The target was the bacterial medium/long-chain acyl-CoA thioesterase YigI.

Target sequence: MNEARIRESFARQAFMGTIGASLGRIAPGAVDITLPVQGALLQQNGFVHAGATASIADSACGYAAMTLMPEGADVLSVEFKVNLLTPAVGTTLVARAQVIRSGRTISVCRATVFAVDAHGGEKPVLEMQGTMMTVPLP

Starting binder: GKPMTERQKSVAKRFIKSAEKDLGNKVLSLTKHGIFVLQNKDGKIVKFDIDDFFDQDIFSDDEILRMLLIYVTAWFADN

Backbone model:
Amino acid sequence: MNEARIRESFARQAFMGTIGASLGRIAPGAVDITLPVQGALLQQNGFVHAGATASIADSACGYAAMTLMPEGADVLSVEFKVNLLTPAVGTTLVARAQVIRSGRTISVCRATVFAVDAHGGEKPVLEMQGTMMTVPLP
Amino acid sequence: GKPMTERQKSVAKRFIKSAEKDLGNKVLSLTKHGIFVLQNKDGKIVKFDIDDFFDQDIFSDDEILRMLLIYVTAWFADN
């Protein structure tokens, strides 16, 4: 399942530290990432910037795929398509990713990012389908 | 391993053309079983099995070709 390697990899992502993201659930084929909403993450109209929501979805997809990869493998995003469903407004964002299909080298993943309000209500704000590639470590 | 399928041979031919013309890599060998060995401009070597990109039936030939090119490019960037 590679959980320790996923936590170590996430800790080394300076960008995730910069935006304040944290790993949540790690399970076979599924990874969550949480992101508290902060002023530095907002775009010009006061919504969470799509770059922030897409970045946690992308990393969640990559780590979800990594849970099903052989020990020692790393992961690379090949491509993803994003649909921004509604403005991202809330106190926290949660990316929930799952592997749709895992191949020997190519995995297809899906992630939804939810905006969580002060009362715990969740609204989907982004959908992503991502293609992830298994790469050997040098 | 088993020999390349006709589909794999077709994609392999297109991959060789793009890898050499567009990426400047040299294809050093390709076995009848689909094992590639490529060398980049810096002399670094990557080895892989084309069959590892064909174990899912949901990708088109064009998508597989693109993934092969990305794989080689990423491997050389990391090594």

All structures and binding effects described here were computed, not measured.

Tyr71His, in the binder's second helix, was predicted to bind worse than the starting design. The tyrosine had rested against the target's Thr105, Met133 and Val135, while the histidine design could not be placed reliably. A smaller, more polar ring probably suited this mostly hydrophobic patch less well.

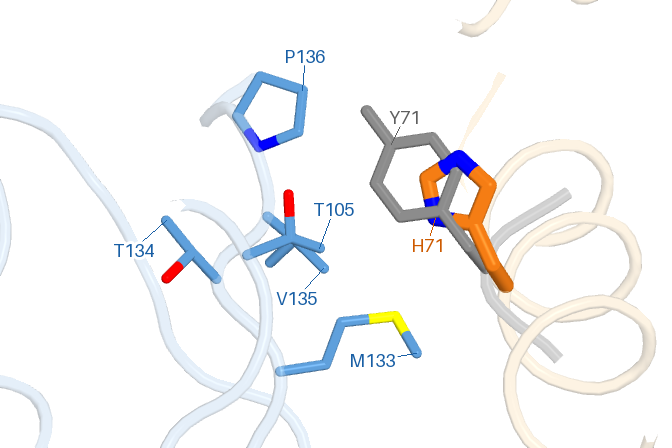
Tyr71His near target Thr105, Met133 and Val135, with the old side chain gray, the new one orange and target residues blue. These views use one predicted model apiece and draw its polar contacts as dashes; only those that persist from model to model count as bonds in the text.

Gln56Lys, in the binder's loop, also came out behind the start in the prediction. Glutamine had touched target Arg101 and Gly103 and hydrogen-bonded to the backbone of Ile106. No dependable pose emerged for lysine, though a positive charge beside Arg101 was a plausible liability.

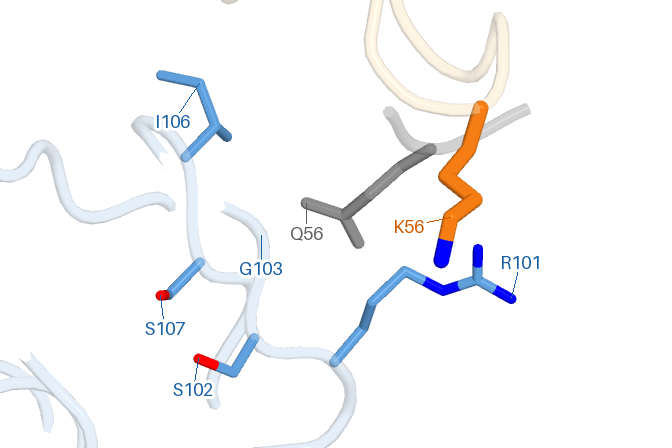
Gln56Lys with target Arg101, Gly103 and Ile106.

With Met67Phe, in the second helix, computed binding went up sharply, and this design became the current lead. Methionine had reached only Ile106 on the target, whereas phenylalanine also met Val78 and Thr131. The broad, rigid ring seemed to cover these strand residues better than a thin, flexible chain. The gain came even though binder Phe53 lost contact with target Ile106, and binder Gln56 with target Arg101.

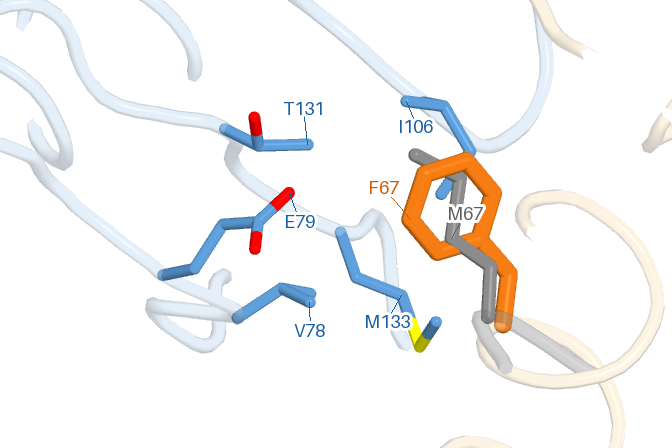
Met67Phe with target Val78, Ile106 and Thr131.

Asp55Tyr was predicted to be strongly deleterious relative to the new lead. This loop aspartate had lain against target Gly103 and Arg104, making both a salt bridge to the arginine and a hydrogen bond to its backbone. The tyrosine design's placement was uncertain, but a bulky neutral ring could not have supplied that charge pairing.

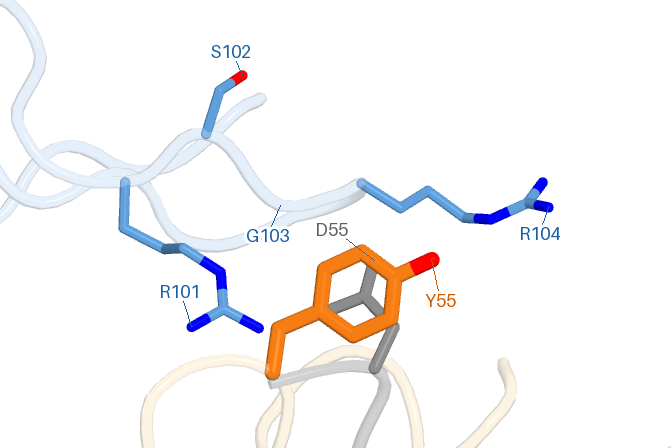
Asp55Tyr beside target Gly103 and Arg104.

Phe59Tyr, further along the loop, greatly reduced predicted binding. Phenylalanine had covered target Ile106 and Val108, and tyrosine kept only Ile106. The added hydroxyl may have been hard to accommodate on this nonpolar surface. Binder Gln56 regained target Arg101, and binder Glu63 no longer sat close to the like-charged target Glu79, but these changes did not compensate.

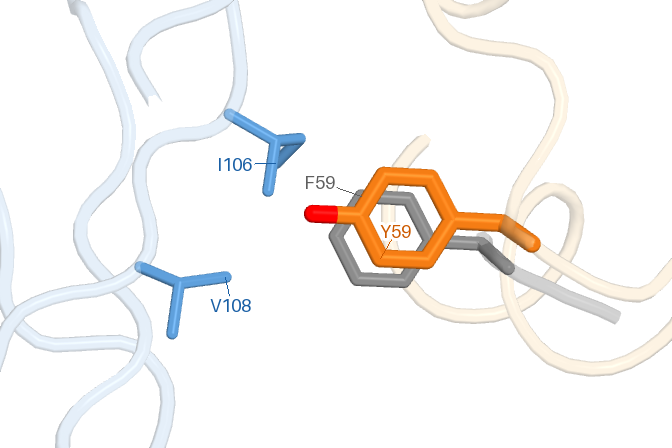
Phe59Tyr against target Ile106 and Val108.

The loop replacement Phe53Thr came out far behind in the prediction. Threonine still touched target Thr105, as phenylalanine had, but binder Asp55 lost its salt bridge to target Arg104. The large ring may have helped shape the loop, a role that its own modest contact would not reveal.

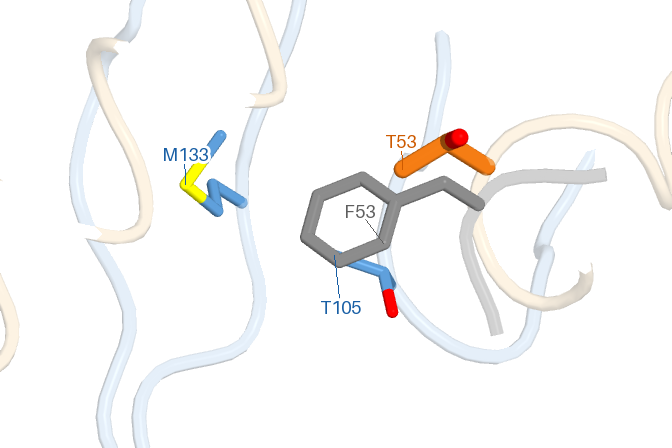
Phe53Thr with target Thr105 and Met133.

Phe53Met was likewise predicted to bind much worse. Methionine kept target Thr105 and added Ile106, while binder Gln56 and Ile58 both picked up target Arg101. These contacts did not explain the loss, a reminder that touching more residues need not improve a design.

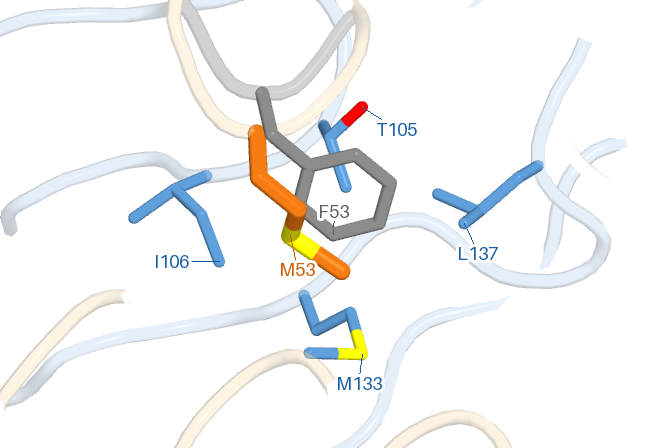
Phe53Met near target Thr105, Ile106 and Met133.

Computed binding fell steeply with Phe67Asn. The ring that had spanned target Val78, Ile106 and Thr131 was gone, and the complex could no longer be modelled with confidence. A short polar amide was presumably a poor match for that largely nonpolar patch.

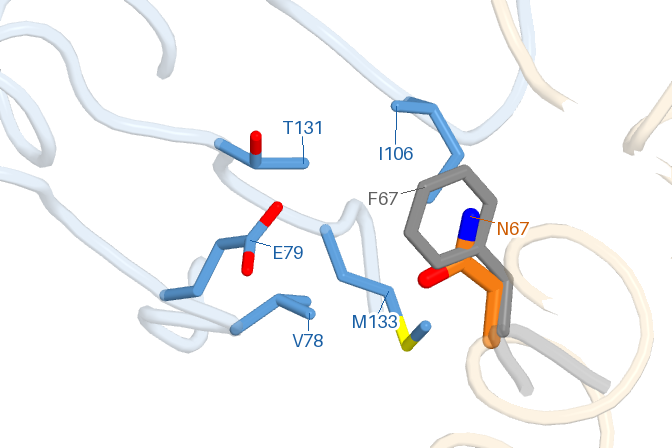
Phe67Asn with target Val78, Ile106 and Thr131.

Phe59Glu was predicted to be highly deleterious. In place of phenylalanine's packing on target Ile106 and Val108, there was no trustworthy arrangement to inspect. A carboxylate there would probably have had to shed water without gaining a partner in either side chain.

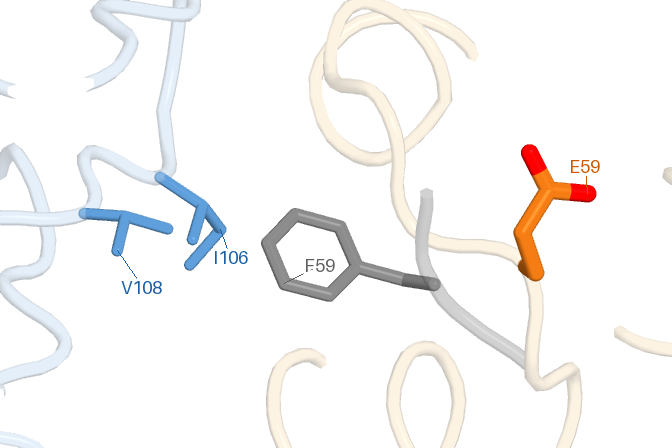
Phe59Glu, overlaid on the earlier design's pose, with target Ile106 and Val108.

Asp55Gln left predicted binding much reduced. Glutamine still lay against target Arg104 but lacked the salt bridge, the backbone hydrogen bond and the Gly103 contact. Its neighbours changed too: binder Asp51 and Asp52 lost backbone hydrogen bonds to target Arg104 and Thr105, respectively. The longer, neutral side chain appeared to unsettle this stretch of loop.

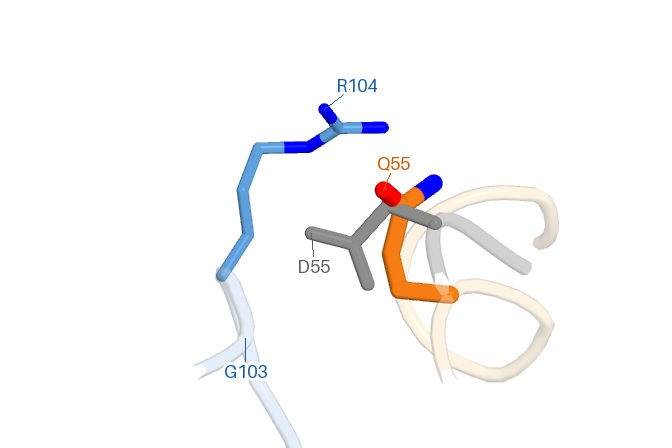
Asp55Gln beside target Gly103 and Arg104.

With Asp52Gln, predicted binding was essentially unchanged, and the replacement was not kept. Glutamine gave up the packing and salt bridge with target Arg104, retained the backbone hydrogen bond to Thr105 and added another hydrogen bond to that threonine. Among other shifts, binder Asp57 formed a salt bridge with target Arg101, so gains and losses may have cancelled.

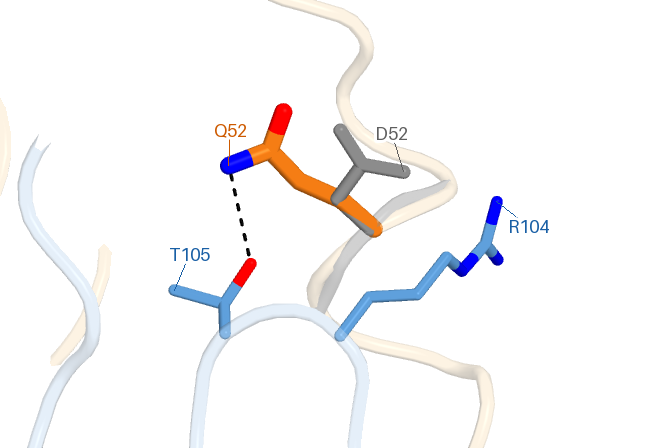
Asp52Gln with target Arg104 and Thr105.

Phe53Ile fell far behind the current lead in the prediction. Isoleucine preserved the contact with target Thr105, but binder Asp51 and Asp55 both lost their salt bridges to target Arg104, and binder Asp52 no longer packed against it. Taken with threonine and methionine, this suggested a need for phenylalanine's size or flat shape, beyond simple hydrophobicity.

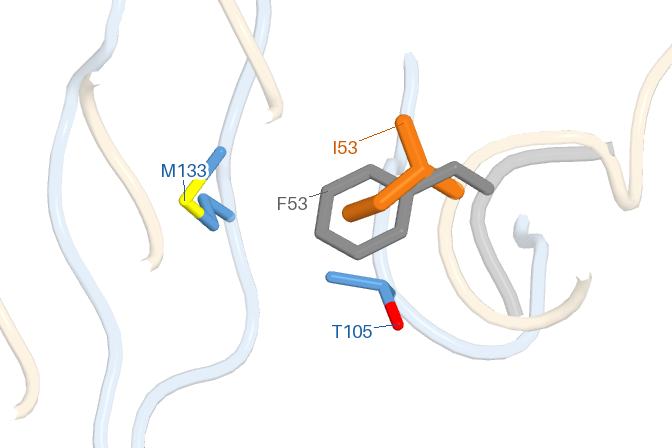
Phe53Ile near target Thr105 and Met133.

Gln56Trp sent computed binding down sharply. In the current lead, glutamine touched target Gly103 and bonded to the Ile106 backbone, whereas the tryptophan design found no convincing pose. The indole may simply have been too large for a spot so close to the target's main chain.

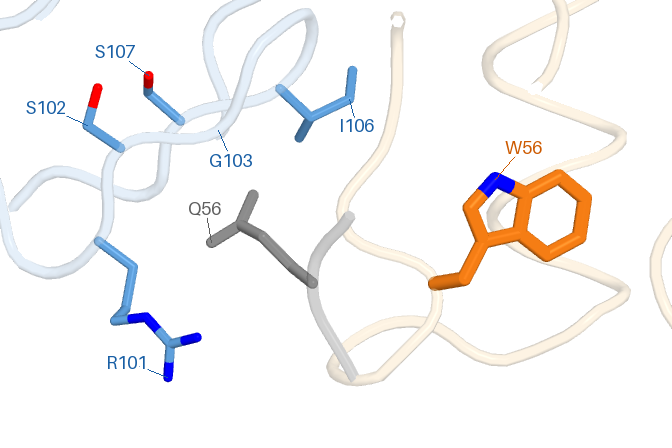
Gln56Trp, overlaid on the earlier design's pose, with target Arg101, Gly103 and Ile106.

The Phe67Leu design was predicted to bind far worse. Leucine touched target Ile106 and Met133 but not Val78 or Thr131, and binder Phe59 lost target Val108. Although binder Ile70 now reached target Val78, a smaller aliphatic side chain apparently could not stand in for the ring.

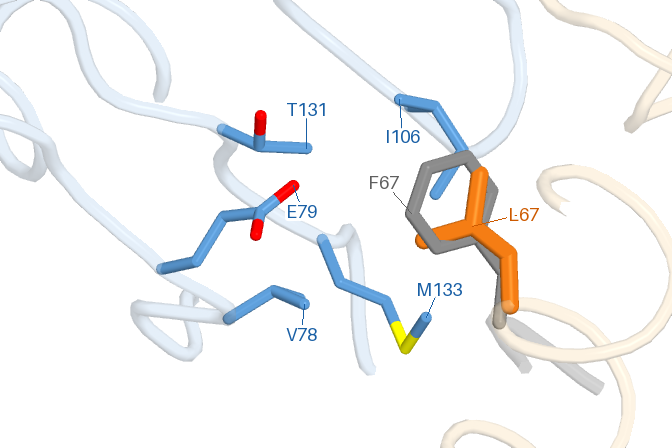
Phe67Leu with target Val78, Ile106, Thr131 and Met133.

Trp75Met, in the second helix, improved predicted binding and joined Phe67 in the current lead. Both side chains rested on target Pro136, and no other contact changed, so the contacts offered no clear cause. Perhaps flexible methionine fitted against the proline more easily than the bulky indole.

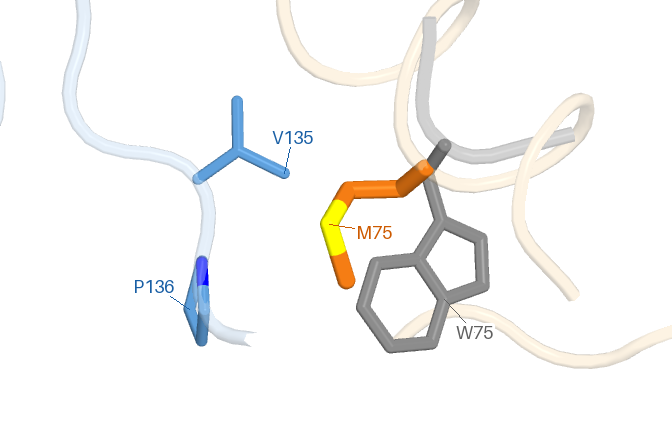
Trp75Met beside target Val135 and Pro136.

Gln56Leu came out ahead in the prediction and was also carried forward. Leucine gave up the hydrogen bond to the backbone of target Ile106, but lay along Arg101, Ser102 and Gly103, where glutamine had packed only on Gly103. Binder Asp52 also gained a main-chain-to-main-chain hydrogen bond with target Thr105. A medium-sized nonpolar side chain seemed to seat the loop well enough to outweigh the lost bond.

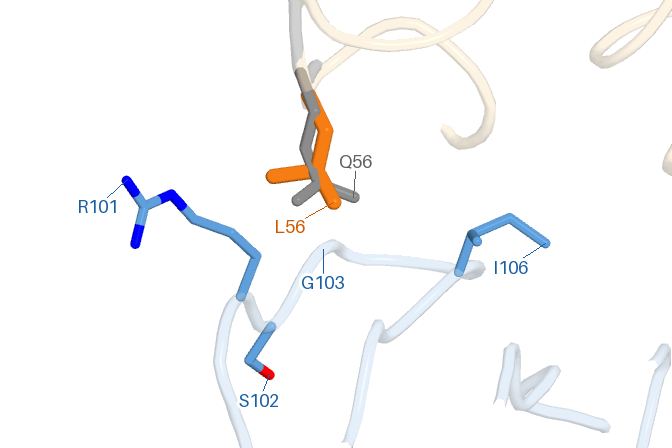
Gln56Leu with target Arg101, Ser102, Gly103 and Ile106.

Asp55Asn greatly reduced predicted binding against that lead. Asparagine, nearly the same shape as aspartate, kept the packing on target Gly103 and Arg104 and the hydrogen bond to the arginine's backbone. Only the salt bridge disappeared, making this the cleanest evidence that the negative charge mattered here.

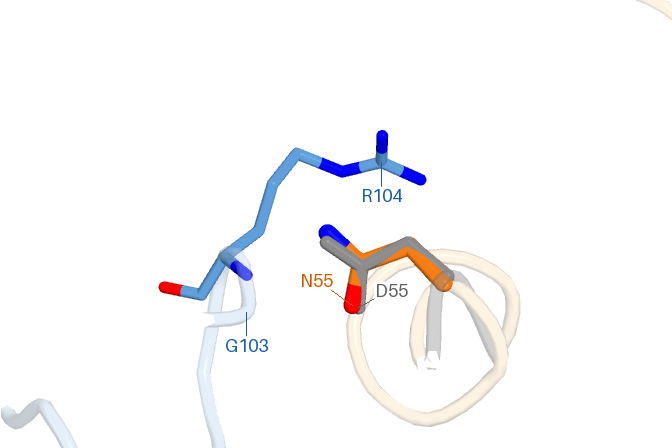
Asp55Asn beside target Gly103 and Arg104.

Asp51Lys was predicted to be deleterious. The backbone hydrogen bond to target Arg104 survived, but the salt bridge did not. Reversing the charge probably weakened the acidic cluster that the binder presented to this arginine.

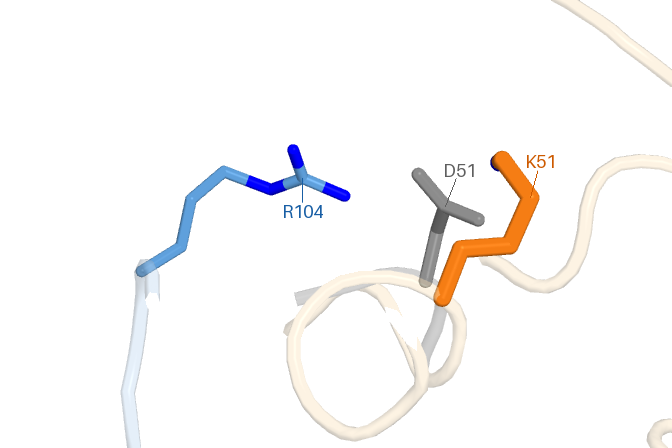
Asp51Lys with target Arg104.

For Leu56Asp, computed binding went far down. Aspartate touched target Arg101 and formed a salt bridge with it, but lost leucine's contacts with Ser102 and Gly103, and binder Asp52 stopped packing on target Arg104. Fit along this stretch of the target appeared to be worth more than an extra charge pair.

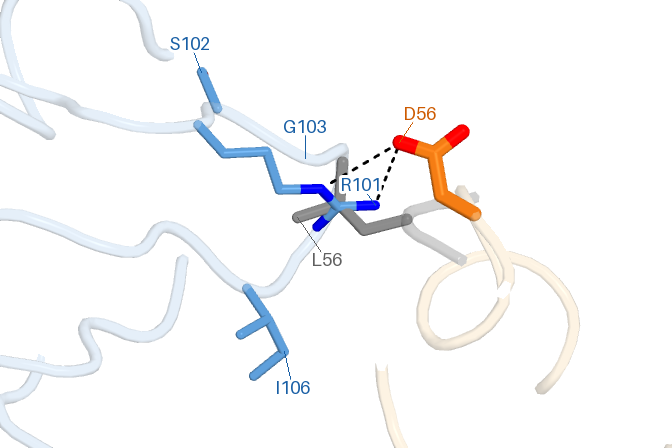
Leu56Asp with target Arg101, Ser102 and Gly103.

The best design overall was Gln56Leu/Met67Phe/Trp75Met, which had a confidently modelled interface and was predicted to bind far better than the start.

Final binder: GKPMTERQKSVAKRFIKSAEKDLGNKVLSLTKHGIFVLQNKDGKIVKFDIDDFFDLDIFSDDEILRFLLIYVTAMFADN

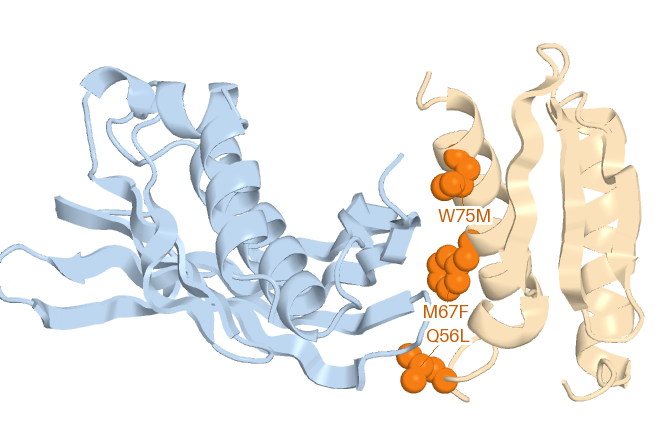
The final complex, with the target pale blue, the binder pale orange and the Gln56Leu/Met67Phe/Trp75Met side chains as orange spheres.

For a binder to this face of YigI, the predictions favored hydrophobic rings over the target's strands and acidic side chains around its Arg104. On the strands, that meant binder Phe67 across target Val78, Ile106 and Thr131, and binder Phe59 on target Ile106 and Val108. Around the arginine, the binder's Asp55 appeared to matter most and Asp51 also helped, while position 52 tolerated glutamine. Elsewhere in the binder, the preferred residues were phenylalanine at 53, leucine at 56, tyrosine over histidine at 71 and methionine over tryptophan at 75.

The predictions argued against neutralizing binder position 55, reversing the charge at 51, adding polarity at 59, trading the ring at 53 or 67 for a smaller side chain, or putting a charged or very bulky residue at 56.